The target is a DUF402 domain-containing protein from Bacilli, and the sequence used here may be just one domain of it.

Target sequence: MVTMKYGSRSDWKRILERRYIESFVEEKSFKGHLTLLQMLKVTEPLHVTYGNTSLCIVDDGYYWMQYFPEKGHYSVTTMLDSEGHIIQWYIDICLRVGYNPDKGPWLDDLILDIVVLPDGQLIELDVDEFMIAKSENLLSESEVELATHEFNRLIEEISQQRFSLLTETARHFEELKKKLTSS

The site has an exposed strand edge, a hydrophobic pocket and an acidic patch. The binder is a 125-residue nanobody, numbered sequentially along its chain rather than by an antibody scheme. All structures and outcomes here are a model's predictions, plausible but never measured.

Starting nanobody: DVQLVESGGGLVNPGGSLRLSCAASGRTFSTSDMGWFRQAPGKEREFVVAITSNGIILDAVSLEGRFTISRDNAKNTVYLQINSLRPEDTAVYYCASMTGLFDYSDNYPELVDYWGQGTLVTVSS

Computed backbone of the complex, before any changes:
């Protein structure tokens, strides 16, 4: 199942008050749209638990910063608490990214996801769902090959500490936060 | 194709505990995300907690750890342990099989593939 996802999260009912900014970035490590969503007030917090580790990923004042690369088949969402500490990186595997003049940058989700924790732990998501979609021909042969290749490539790069985008997130966050507060 | 049958509901005193069970029949339980929702009288059905096929849990902190989900893939069963029960927890509790849990959107009912029939939990004074 391929689902379009937007960085703005404009349809989320849980966010009662928000600030949102888009920027286009052109650097050696990243070229594409970069979004920052600040959730000033939410209806309730949201927790995720990986084994023995529980993380709050949504609460008042939290930030989600999302990368939409022009090249490649992924998107990275950096989730940060109200003080700017990184909670996790969430990586969507996607067919492509795009831009909507009214809703902003988006991605075509290809099911597979990767979570990276600040301690370096890597968690693979929705592998079973992806295998079902493959076996039921809900994805084309080319989509399956593309998603599998990108998923494995990213896992290898992250495991070898070669996915430099993750090391740039603190700097990008501070730059976008300045723009968010000055507008 | 898939049938979900909840059990374990009933009448309990405030501060008590209850364990709900959801037995799944049909195919693909071990590969489905499973969740619990509830619907109090006159209110919309609301998300409580969910667990992925590989054991990752997503929950609403407003319930502050009083609700614990677990799954037993060998028995095709998902459980909801409810502790420190309060009158406002009175609701019909629904088991659900789900797809796409980790998009984190708040349209959780739209992610549900199959609903159970529900089990009533009543918390009295």

At the outset, the nanobody's CDR2 loop pairs its backbone with the strand edge at target His47 and Thr49. CDR3 sets Tyr104 into the pocket, among target Trp12, Leu46, Ile57, Trp64, Met79 and Tyr90. CDR1 lies by the target's acidic Asp126, Asp128 and Glu129. Every swap is in the nanobody, and each candidate is built from and compared with the running best.

The first candidate pairs p.Ser53Gly with p.Ile56Ser in CDR2 and is predicted to be deleterious. Glycine has no hydroxyl to keep Ser53's hydrogen bond to target Asp128. Ser56 still meets target Tyr50, but with less nonpolar surface than isoleucine. Either loss could matter.

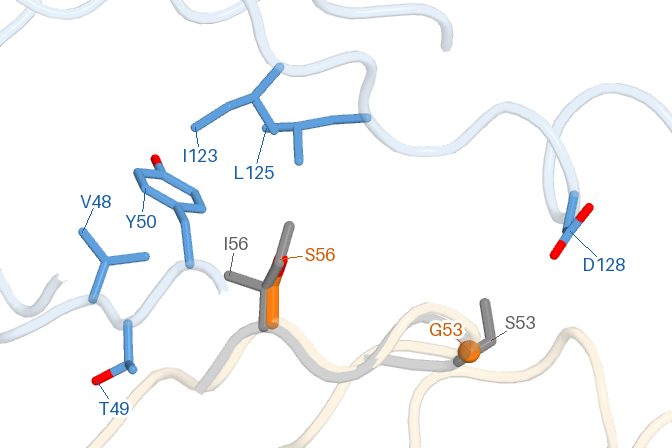
The p.Ile56Ser and p.Ser53Gly swaps near target Tyr50 and Asp128, with old side chains gray, new ones orange and target residues blue. In every panel, a dashed line is a polar contact in that particular model; the text counts only contacts that most of the models share.

With p.Ser53Arg in CDR2 and p.Tyr108Val in CDR3, the nanobody is far less likely to bind, by the model. The old side chains hydrogen-bonded to target Asp128 and Arg14, respectively. The model cannot place this candidate reliably, but arginine may be too long for serine's spot despite its complementary charge.

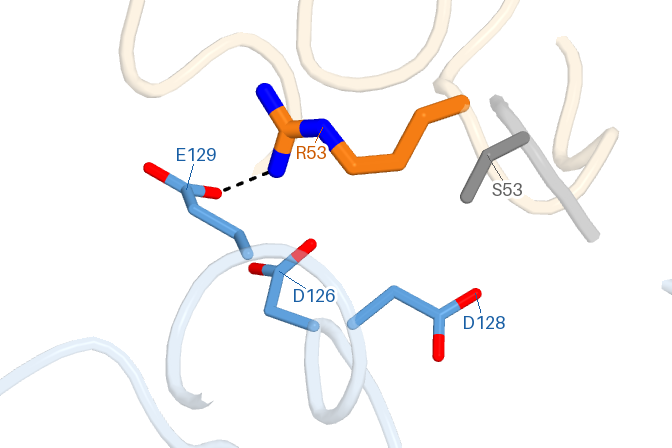
The p.Ser53Arg swap beside target Asp126, Asp128 and Glu129.

Combining p.Ile57Phe in CDR2 with p.Gly100Glu in CDR3 is predicted to be strongly deleterious. No dependable pose emerges. Nanobody Ile57 had paired its backbone with target Thr49, while Gly100 grazed target Glu129, where an added glutamate could bring both crowding and repulsion.

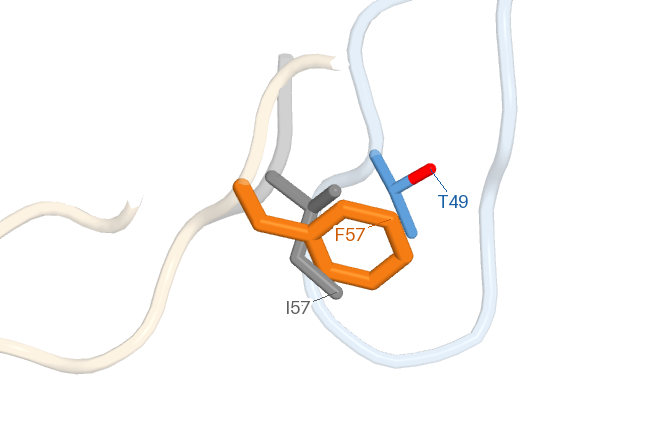
The p.Ile57Phe swap next to target Thr49.

Next come p.Thr28Asn in CDR1 and p.Thr99Arg in CDR3, together predicted to be beneficial. Position 28 stays clear of the target, and Arg99 rests against target Glu129 as threonine did. Positive charge plausibly suits this acidic patch, although no salt bridge appears here. Both swaps enter the running best.

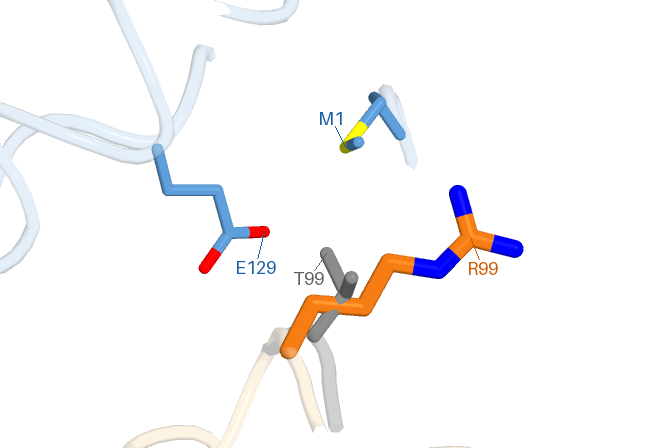
The p.Thr99Arg swap with target Met1 and Glu129.

A candidate carrying p.Ser53Thr, p.Ile57Tyr and p.Leu58Phe in CDR2, plus p.Asp103Ile in CDR3, is much less likely to bind, by the model. Thr53 loses the hydrogen bond to target Asp128, Tyr57 keeps the backbone pairing, and Phe58 moves from target Leu46 to Val48. Position 103 leaves target Lys5 for the pocket's Trp64, Met79 and Tyr90. The pose shifts, so these new contacts may come at the expense of the original fit.

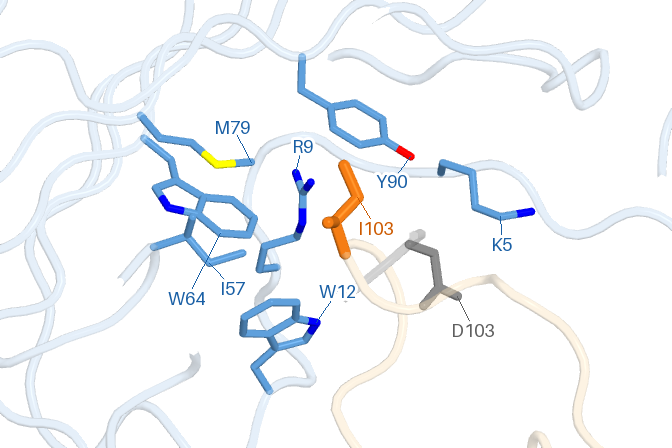
The p.Asp103Ile swap among target Lys5, Trp64, Met79 and Tyr90.

The set p.Ser30Asp, p.Ile56Leu, p.Arg99Ala and p.Asn107Ile, spanning all three loops, is predicted to be severely deleterious. Ser30 and Asn107 had little or no contact, whereas Ile56 lay against target Tyr50 and Arg99 against Glu129. Removing a positive charge and adding a negative one may suit this site poorly, but there is no trustworthy pose to check.

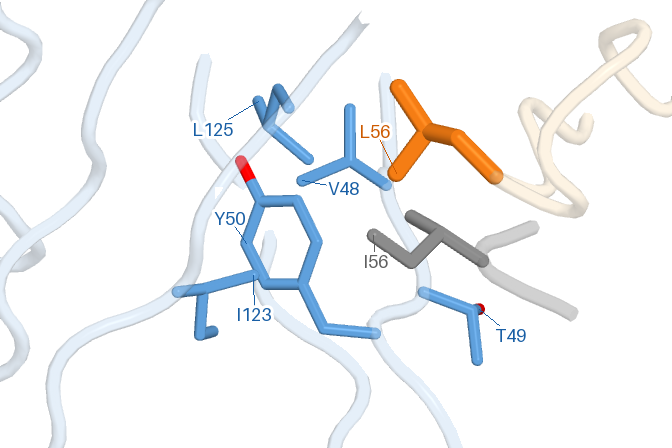
The p.Ile56Leu swap near target Val48, Thr49 and Tyr50.

On its own, p.Asp33Ser in CDR1 makes the nanobody more likely to bind, by the model. Asp33 sat close to the like charges of target Asp126 and Glu129. Serine makes no lasting contact, so the gain probably comes from relieving repulsion. It joins the running best, even though the hydrogen bond from Tyr108 to target Arg14 lapses.

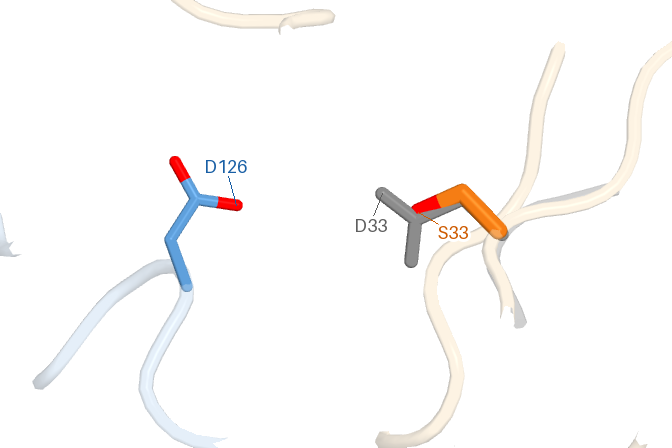
The p.Asp33Ser swap beside target Asp126.

In CDR3, p.Phe102Ser, p.Ser105Thr, p.Tyr108Pro and p.Val112Phe together are predicted to be highly deleterious. Phe102 had leaned on target Tyr90 and Leu125, with a backbone hydrogen bond to Tyr90, and serine keeps none of this. The pose shifts, Thr105 moves against target Trp64 and Tyr90, and Tyr104 loses target Trp12. Pro108 and Phe112 make no stable contact. The loop seems to have lost its seating.

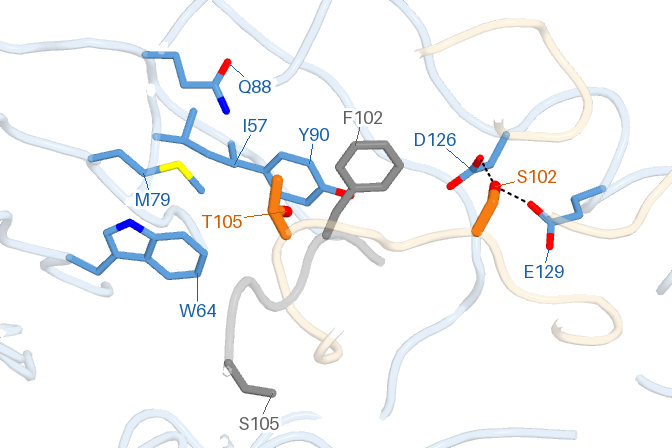
The p.Phe102Ser and p.Ser105Thr swaps near target Trp64, Tyr90 and Glu129, with the old binder laid onto the new pose.

The prediction for p.Ser32Thr in CDR1 with p.Leu111Lys in CDR3 is neutral. Neither position holds on to the target before or after, which fits the result. The running best is unchanged.

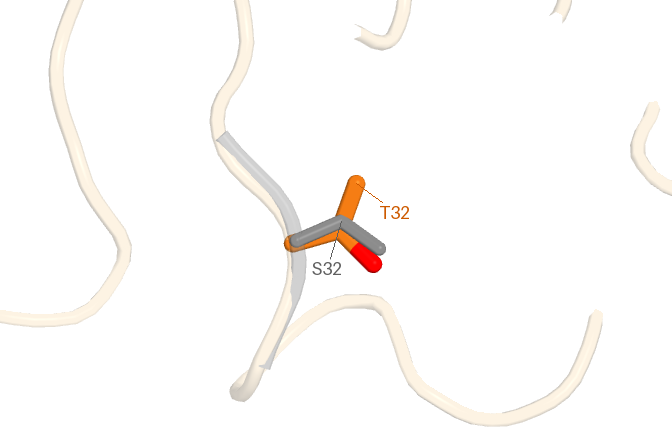
The p.Ser32Thr swap, with no target residue close enough to draw.

Together, p.Thr31Ser, p.Leu58Arg, p.Asp103Ile and p.Asp106Ser leave the nanobody far less likely to bind, by the model. The pose is uncertain, but the old contacts suggest what is at stake. Thr31 touched target Asp128 and Asp103 touched Lys5. Leu58 offered a nonpolar partner to target Leu46, and Asp106 formed a salt bridge with target Arg14 that serine cannot make.

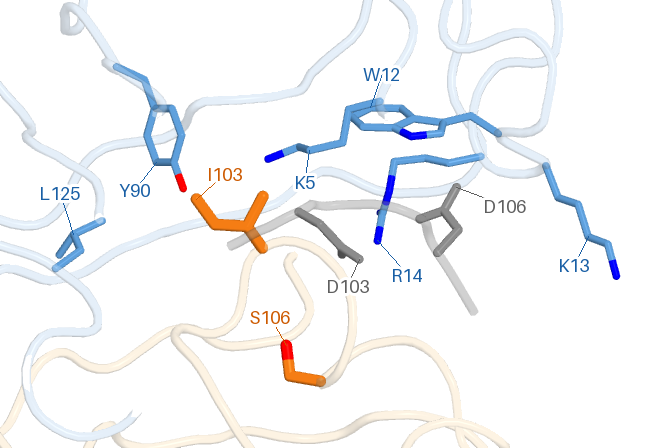
The p.Asp106Ser and p.Asp103Ile swaps near target Lys5, Lys13 and Arg14, with the variant laid onto the earlier design's pose.

Alone, p.Tyr108Asn is predicted to be neutral. Tyrosine only brushed target Arg14 and Leu46, and asparagine brushes Asp11 instead, so the ring seems dispensable. The pose shifts and several CDR3 hydrogen bonds go, and the contacts do not explain why that costs so little. The swap is not kept.

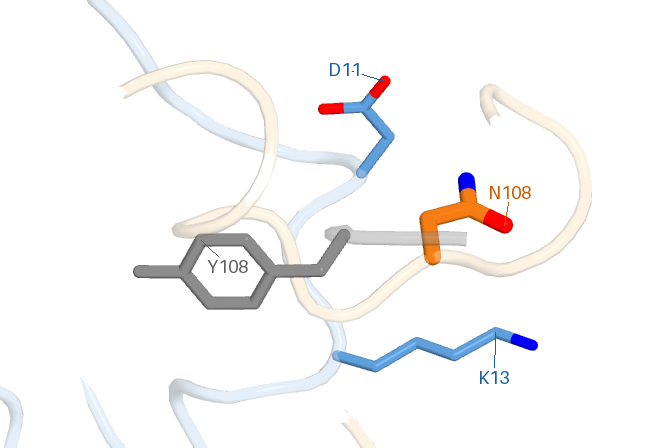
The p.Tyr108Asn swap near target Asp11 and Lys13, with the old binder laid onto the new pose.

Pairing p.Asp59Glu in CDR2 with p.Tyr108Val is predicted to be deleterious. Glu59 preserves the backbone pairing with target His47, and Val108 gives up only glancing contacts. Tyr104 loses its backbone bond to target Trp12, but so it did in neutral candidates, leaving the cause unclear.

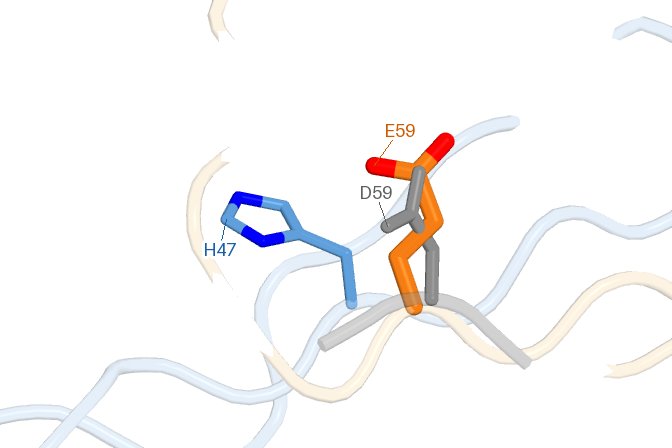
The p.Asp59Glu swap next to target His47.

With p.Phe102Asn and p.Tyr108Lys, binding is less likely, by the model. Lys108 gains a salt bridge to target Asp11, but Asn102 loses phenylalanine's fit against target Tyr90 and Leu125, along with its backbone hydrogen bond. The new charge pair may be too little to repay that loss.

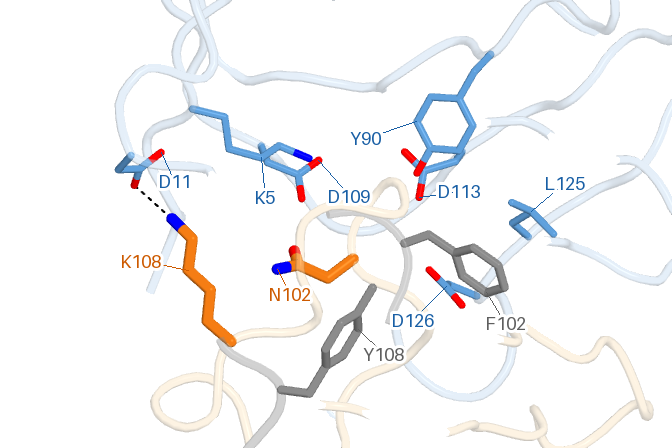
The p.Phe102Asn and p.Tyr108Lys swaps with target Asp11, Tyr90 and Leu125.

The single swap p.Asp103Leu is predicted to be strongly deleterious. Where aspartate lay against target Lys5, leucine enters the pocket at Trp64, Met79 and Tyr90, much as isoleucine did. The pose shifts, Phe102 loses target Leu125 and Tyr104 loses target Trp12. A greasy side chain here apparently competes for Tyr104's pocket and pulls the loop out of register.

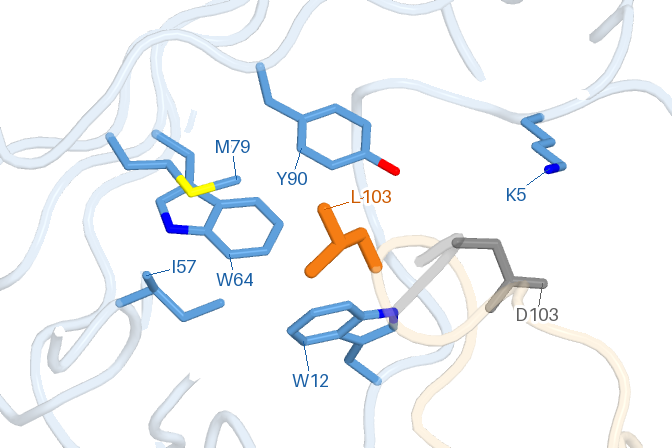
The p.Asp103Leu swap among target Lys5, Trp12, Trp64, Met79 and Tyr90.

For p.Thr31Ser with p.Tyr104Phe, binding is about as likely as before, by the model. Position 31 trades target Asp128 for Ile132. Phe104 lacks the backbone bond to target Trp12 but nestles against the same pocket residues, suggesting that the ring matters more than the hydroxyl. Neither swap is kept from this candidate.

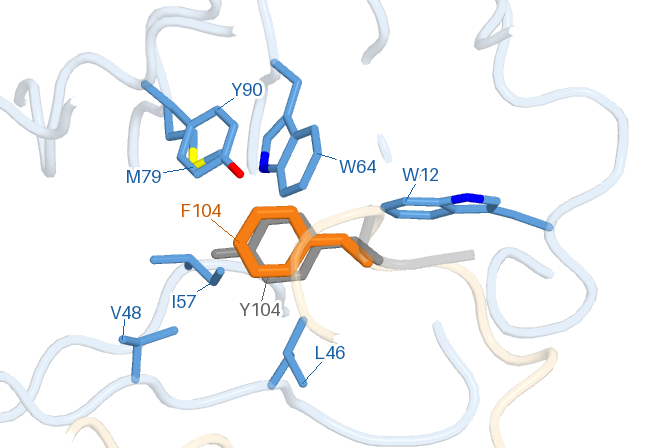
The p.Tyr104Phe swap surrounded by target Trp12, Leu46, Ile57, Trp64 and Tyr90.

Another candidate combines p.Thr31Ser, p.Ser32Thr, p.Thr52Asn and p.Asp103Arg, and is predicted to be beneficial. Ser31 only skims the target, and positions 32 and 52 remain out of contact. Arg103, in place of an aspartate resting on target Lys5, hydrogen-bonds to Lys5 through the backbone and forms a salt bridge with target Glu129. That makes it the likeliest contributor, though it is never tested alone. All four swaps pass into the running best.

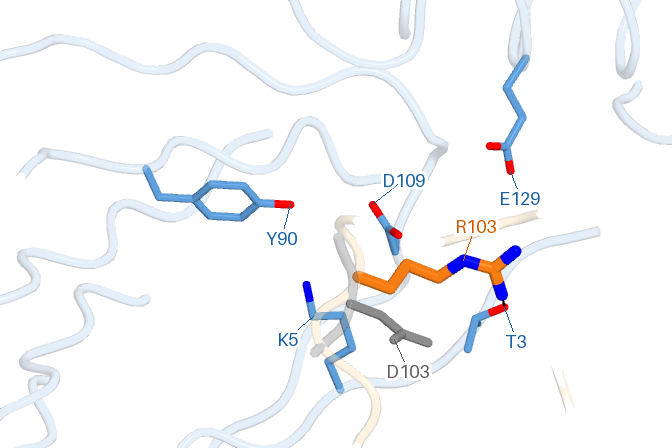
The p.Asp103Arg swap with target Lys5, Tyr90, Asp109 and Glu129.

The combination of p.Ser31Asp, p.Ser53Tyr, p.Arg99His and p.Phe102Asn is predicted to be sharply deleterious. It yields no reliable pose. It puts a negative charge near target Asp128 and replaces Ser53, which hydrogen-bonded to that residue. It also removes Phe102's ring from target Leu125 and Arg99's salt bridge, which in the running best reaches target Glu136. Any of these could contribute.

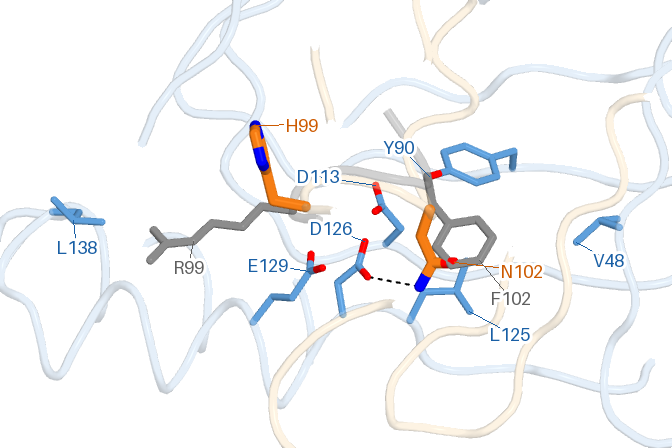
The p.Phe102Asn and p.Arg99His swaps near target Tyr90, Leu125, Asp126 and Glu129.

The best design overall carries p.Thr28Asn, p.Thr31Ser, p.Ser32Thr, p.Asp33Ser, p.Thr52Asn, p.Thr99Arg and p.Asp103Arg. By the model, it is far more likely to bind than the starting nanobody, and its interface is predicted with confidence.

Final nanobody: DVQLVESGGGLVNPGGSLRLSCAASGRNFSSTSMGWFRQAPGKEREFVVAINSNGIILDAVSLEGRFTISRDNAKNTVYLQINSLRPEDTAVYYCASMRGLFRYSDNYPELVDYWGQGTLVTVSS

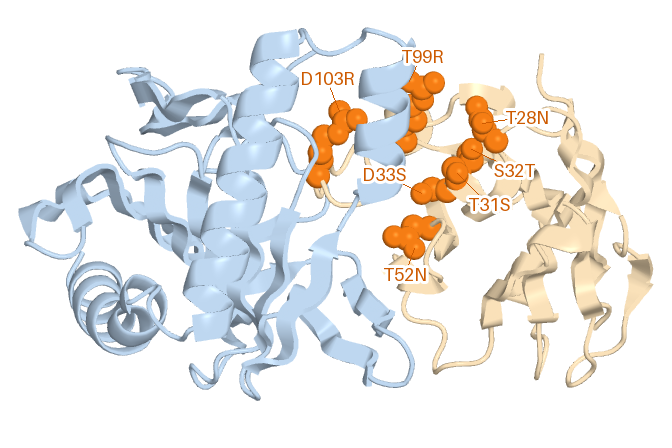
The whole final complex, with the target pale blue, the binder pale orange and side chains that differ from the start shown as orange spheres.

For this target, the predictions favor a nanobody that fills the hydrophobic pocket and complements the acidic patch. That means an aromatic ring at 104, phenylalanine at 102 against target Leu125, and aspartate at 106 facing target Arg14. Arginines at 99 and 103 meet target Glu136 and Glu129, with an uncharged serine at 33 nearby. In CDR2, they favor keeping the backbone pairing at 57 and 59, nonpolar side chains at 56 and 58, and serine at 53 for target Asp128. Most of these preferences are inferred from contacts and combined swaps.

The clearest things to avoid, each seen in a single swap, are aspartate at 33 and leucine at 103. Combined swaps also caution against other added acids near the acidic patch, small polar residues at 102, and replacing Ser53.